Substitutions in a minibinder against a cyanobacterial GNAT family acetyltransferase

A phenylalanine projects from a helix of the target, a cyanobacterial GNAT family acetyltransferase, with small residues on one side and charged ones on the other. A 93-residue minibinder is modelled against this surface through its second and third helices. All structures and effects on binding are computed, and none is measured.

Target sequence: MAIAVVRSELSAYDFAIRSIRETVFVTEQGVPVELEMDERDAVCKHVLALVDDYPAGTARLDVLKDGKIGRLAVLTSFRRRGLGRLLMQEIEAIGHEHQLPYLWCHAQKTAVPFYQSIGYSIAGSDFIEAGILHCKMKKHLGEDWVQGSQ

Starting binder sequence: MITLEEFAEKAVEELKKNGKVDISEPVELDDGDDVVEVSLSFNPSENKDQIFNKLFKGFQKILKAAKDGSKEEREAIRALIFKFVLKIEKVLQ

A model of the two together, with the target as the first chain:
Amino acid sequence: MAIAVVRSELSAYDFAIRSIRETVFVTEQGVPVELEMDERDAVCKHVLALVDDYPAGTARLDVLKDGKIGRLAVLTSFRRRGLGRLLMQEIEAIGHEHQLPYLWCHAQKTAVPFYQSIGYSIAGSDFIEAGILHCKMKKHLGEDWVQGSQ
Amino acid sequence: MITLEEFAEKAVEELKKNGKVDISEPVELDDGDDVVEVSLSFNPSENKDQIFNKLFKGFQKILKAAKDGSKEEREAIRALIFKFVLKIEKVLQ
């Protein structure tokens, strides 16, 4: 089983990203389709996880919004295989390349343990977004240790 | 009626032969009871974003029609669609 994370440089990758996001957010979670795709997609950096060349997960980084992570999604059949961690490693590499001092997200509360396991800390109180409980989470990238462990 | 694989191969062949695609077929999903009319129409004068947006919408219709199928069926359909989209991109390059 070969796992790769690629940055979206092909239209077929963009297609796969949109398909994964619709499956996870619209079909599974009930997010209205008009809210799932937004104007930030055109300016975000996108990554795609491939398992034996099959597109299985995605995430995006909005460099222009101070490093906002969003749309982290892994297809159900591929969960619990470390894809989320690998996607976030590539997102953080992009953040380093853009000299961002930190990354942040609005994490669904059920995802908080995942983000904590990769070094994110809760950075605000709970709130509801799209009917789902969230909180802000943040990770500093500019620490000496991050430079030595990519 | 044709299979999704036959539809995909027909579309790629039309693109290679004619430089455009204009096909509409009743596509039978693996369970035999679900038939989805799939239409695909584009030519090289359309920009890449327009073409891939049409592909996305056409294949999302197929994925929605298969939502009540088995997980195995849905994953096979998604894999075939991704292979097809890669072939289209290669021909358009």

The first variant is E89D. In the starting design, binder E89 on helix 3 lies against target L10 and S11 and hydrogen-bonds to the backbone of S11 and A12. Following E89D, the complex is predicted to be less stable. No reliable binding mode emerges, perhaps because aspartate, one carbon shorter, fits the start of this target helix less well.

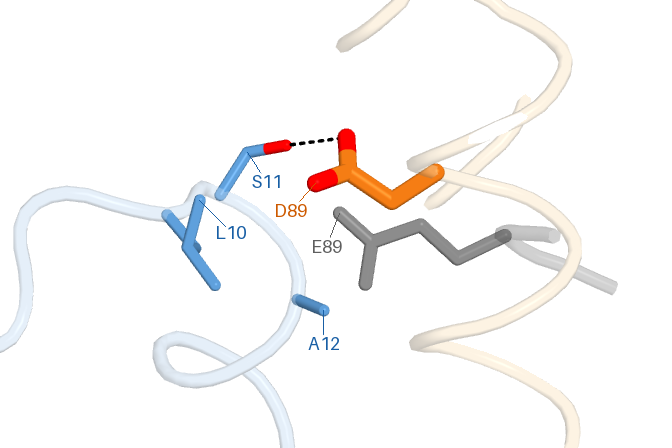
E89D beside target L10, S11 and A12, with the old side chain gray, the new one orange and target residues blue. Here and below, any dashes link polar atoms that lie close in one sampled model; the text counts only contacts that most of the models share.

E89Q keeps the length of the same backbone-binding glutamate but removes its charge. Once it is made, the binder is expected to grip more loosely than the running best, still the starting design. Its placement is uncertain. A neutral amide is probably a poorer partner than a carboxylate for exposed backbone NH groups.

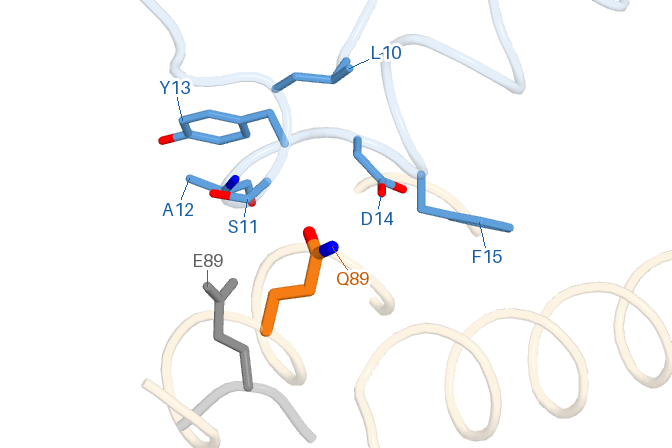
E89Q with target residues L10 through F15.

F59L replaces a helix 2 ring that rests on target F15, the projecting phenylalanine. The predicted effect on binding is detrimental. The model cannot place the binder with confidence, and leucine may cover F15 less well than an aromatic ring does.

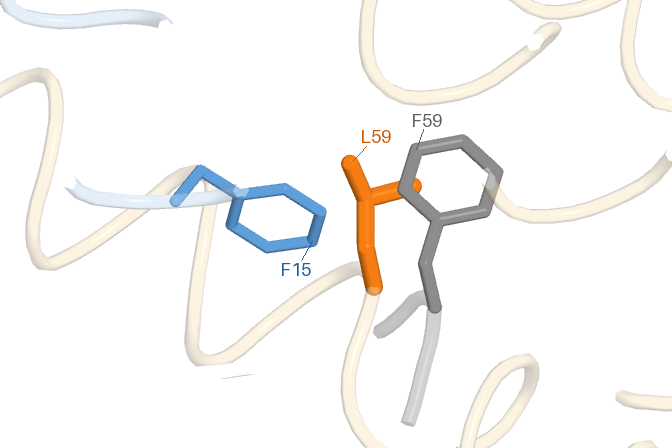
F59L beside target F15.

K48R changes a helix 2 lysine that only grazes target S11. The modelled complex is about equally stable, and the substitution is not kept. Arginine is just as marginal a contact, so exchanging one positive side chain for another seems to matter little here.

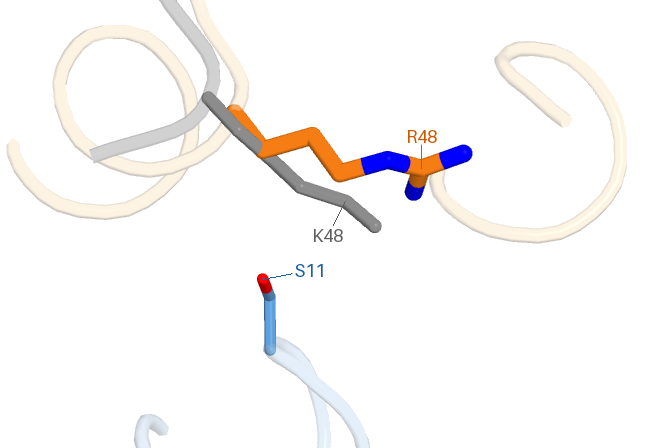
K48R near target S11.

F56Y adds a hydroxyl to a helix 2 ring that lies against target F15 and R18. The binder is predicted to hold the target more tightly, and this variant becomes the running best. Tyrosine keeps those contacts, extends to S19 and E22, and hydrogen-bonds to E22 and the R18 backbone. It appears to suit a spot where nonpolar surface gives way to polar groups.

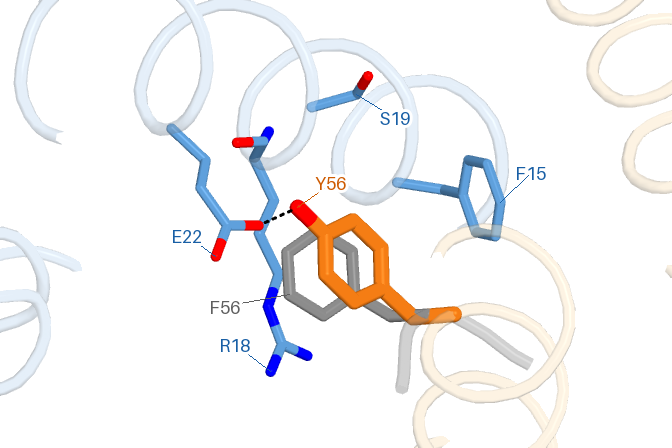
F56Y with target F15, R18, S19 and E22.

R74H alters a helix 3 residue that has no persistent contact with the target. The computed effect on binding is favorable, and H74 is carried forward with Y56. Histidine makes no lasting contact either, although binder F82 now reaches target L50. Any benefit is presumably indirect, and the contacts do not establish its cause.

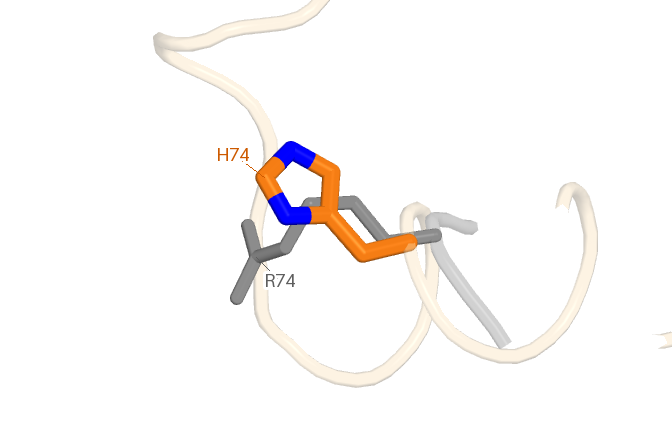
R74H, with no target residue close enough to be drawn.

E89D is next tested on this background, where the glutamate still touches target L10 and S11 and bonds to the S11 and A12 backbone. The complex is predicted to be much less stable. Aspartate keeps the backbone hydrogen bonds but packs against A12 in place of L10 and S11. This suggests that the length of glutamate matters as well as its charge.

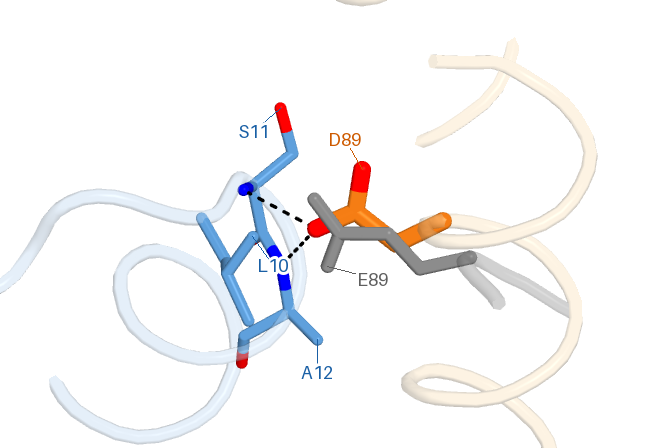
E89D with target L10, S11 and A12.

Y56E replaces the tyrosine that spans target F15, R18, S19 and E22 and hydrogen-bonds to E22. The expected grip is far looser than that of the running best. No dependable arrangement of the complex is found. Glutamate removes the ring from F15 and brings a negative charge near E22, which likely outweighs any attraction to R18.

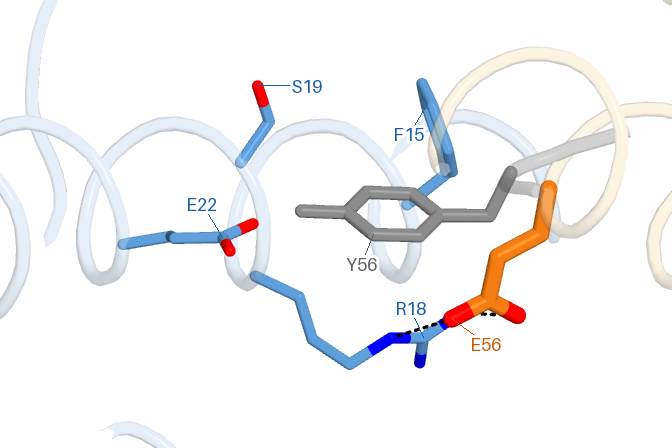
Y56E with target F15, R18, S19 and E22.

F82M changes the helix 3 phenylalanine that sits among target A12, Y13, A16, L50 and P55. The predicted effect is strongly detrimental. The binder's position becomes uncertain. Methionine is hydrophobic, but its thin, flexible chain probably cannot fill this patch between helix and strands as a broad ring does.

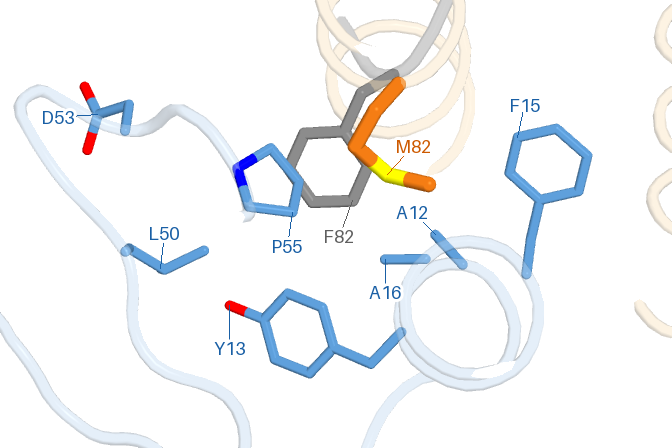
F82M among target A12, Y13, F15, A16, L50, D53 and P55.

I81H substitutes a helix 3 isoleucine that packs against target F15. Following this change, the modelled complex is less stable. Histidine still touches F15, so the cost may come from putting a polar ring in a nonpolar contact.

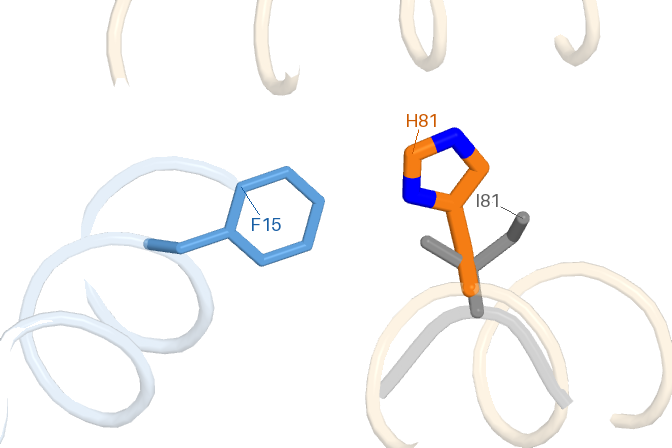
I81H beside target F15.

N53R replaces a helix 2 asparagine that hydrogen-bonds to target R18. The binder is predicted to grip far more loosely. The new arginine makes no lasting contact with the target, and binder R78 loses its packing against target Y54. Repulsion between R53 and target R18 is a plausible cause.

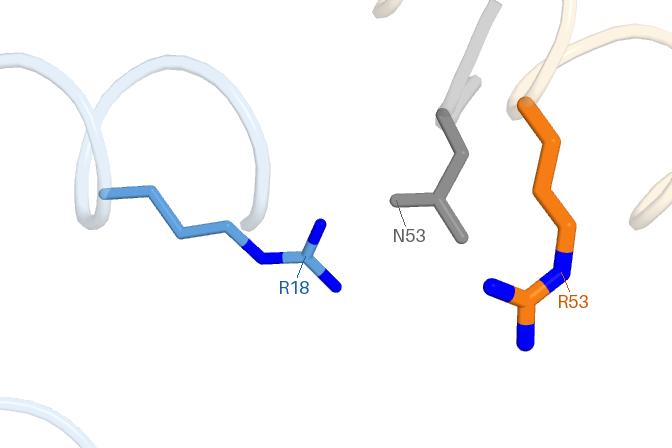
N53R near target R18.

R78S shortens a helix 3 arginine that, in the running best, hydrogen-bonds to target S19 and T23 and lies against Y54. The computed effect on binding is highly unfavorable. The model settles on no trustworthy complex, and serine is presumably too short to bridge these residues.

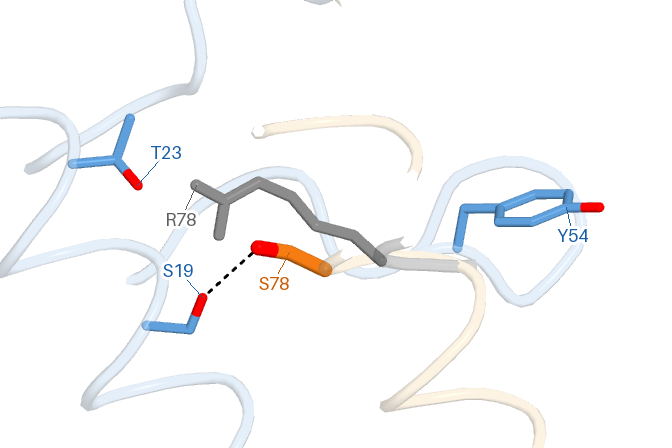
R78S with target S19, T23 and Y54.

Y56F removes the hydroxyl from the tyrosine that covers target F15, R18, S19 and E22, while H74 stays in place. The complex is predicted to be less stable. Phenylalanine retains the contacts with F15, R18 and S19 but loses both packing and hydrogen bonding to E22, which points to the hydroxyl as the source of tyrosine's advantage.

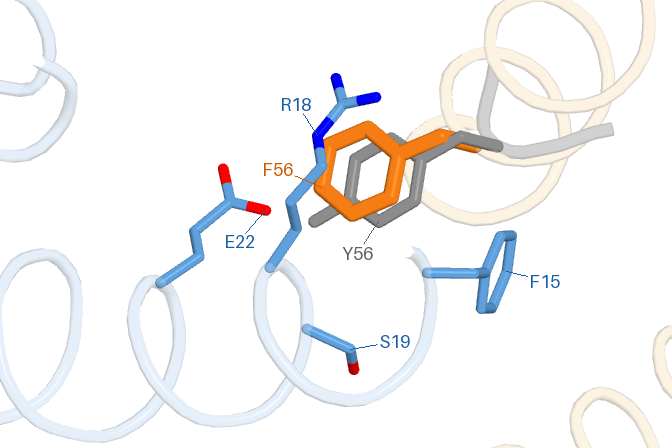
Y56F with target F15, R18, S19 and E22.

F82G removes the whole side chain that contacts target A12, Y13, A16, L50 and P55. Once it is made, the expected hold on the target is much weaker. The binder again lacks a well-defined position. Glycine would leave the patch empty and may also loosen the helix; together with F82M, this suggests a need for a large, rigid side chain.

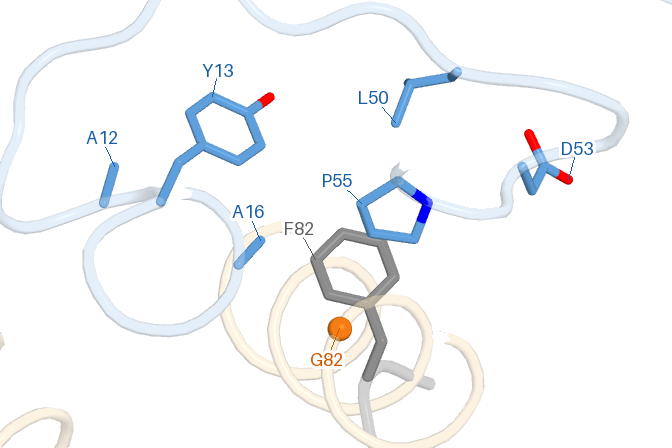
F82G among target A12, Y13, A16, L50, D53 and P55.

L86M changes a helix 3 leucine that touches target A12. The predicted effect is favorable, and M86 joins Y56 and H74 in the running best. Methionine contacts both A12 and Y13, although binder F82 loses its contact with A12 in this model. The longer, unbranched chain probably reaches surface that leucine cannot.

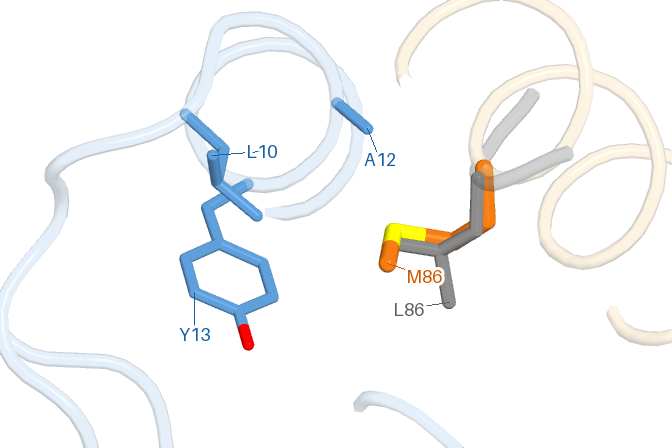
L86M with target L10, A12 and Y13.

A79G removes a helix 3 methyl group that packs against target Y54. Following A79G, the computed complex is more stable, and the substitution is kept. Glycine makes only slight contact with Y54, but the backbone of binder E75 gains a hydrogen bond to it. Losing the methyl may give the tyrosine room to approach the helix, offsetting glycine's usual cost to helical structure.

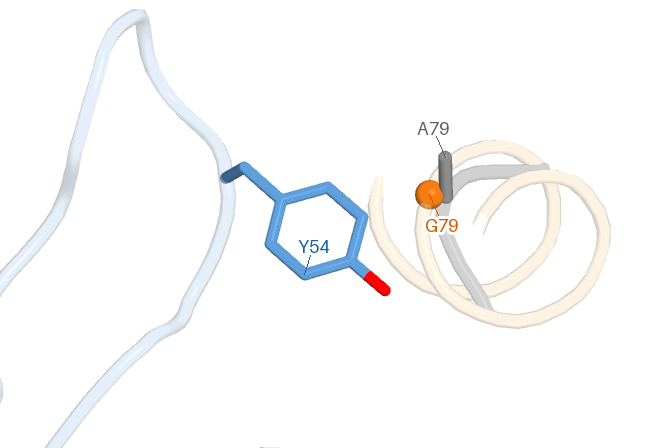
A79G beside target Y54.

The best design overall carries F56Y/R74H/A79G/L86M. It is predicted to bind far better than the starting design, and its interface is modelled with confidence. In this model binder F82 contacts target A12 again, and M86 also reaches target L10.

Final binder sequence: MITLEEFAEKAVEELKKNGKVDISEPVELDDGDDVVEVSLSFNPSENKDQIFNKLYKGFQKILKAAKDGSKEEHEAIRGLIFKFVMKIEKVLQ

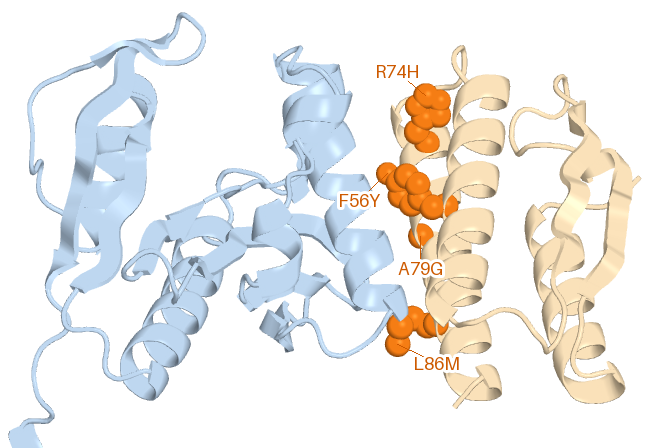
The whole final complex, with the target pale blue, the binder pale orange and the side chains that differ from the start as orange spheres.

For this target, the predictions favor a nonpolar core with specific polar contacts around it. Target F15 is best surrounded by aromatic and aliphatic groups, here binder Y56, F59, I81 and V85. The patch formed by target A12, Y13, A16, L50 and P55 calls for a large ring at binder position 82, with methionine beside it at 86.

At the edges, the predictions favor a full-length glutamate at binder 89 for the target S11 and A12 backbone, a tyrosine hydroxyl at 56 for target E22, a neutral asparagine at 53 for target R18, and a long arginine at 78 for target S19, T23 and Y54. Glycine is preferred to alanine at binder 79, and histidine to arginine at 74, the latter for unclear reasons. Binder F52, Q60 and E75 also contact the target but are untested. The changes to avoid are replacing the core rings with nonaromatic side chains, making position 81 polar, shortening R78, shortening or neutralizing E89, and placing like charges near target R18 or E22.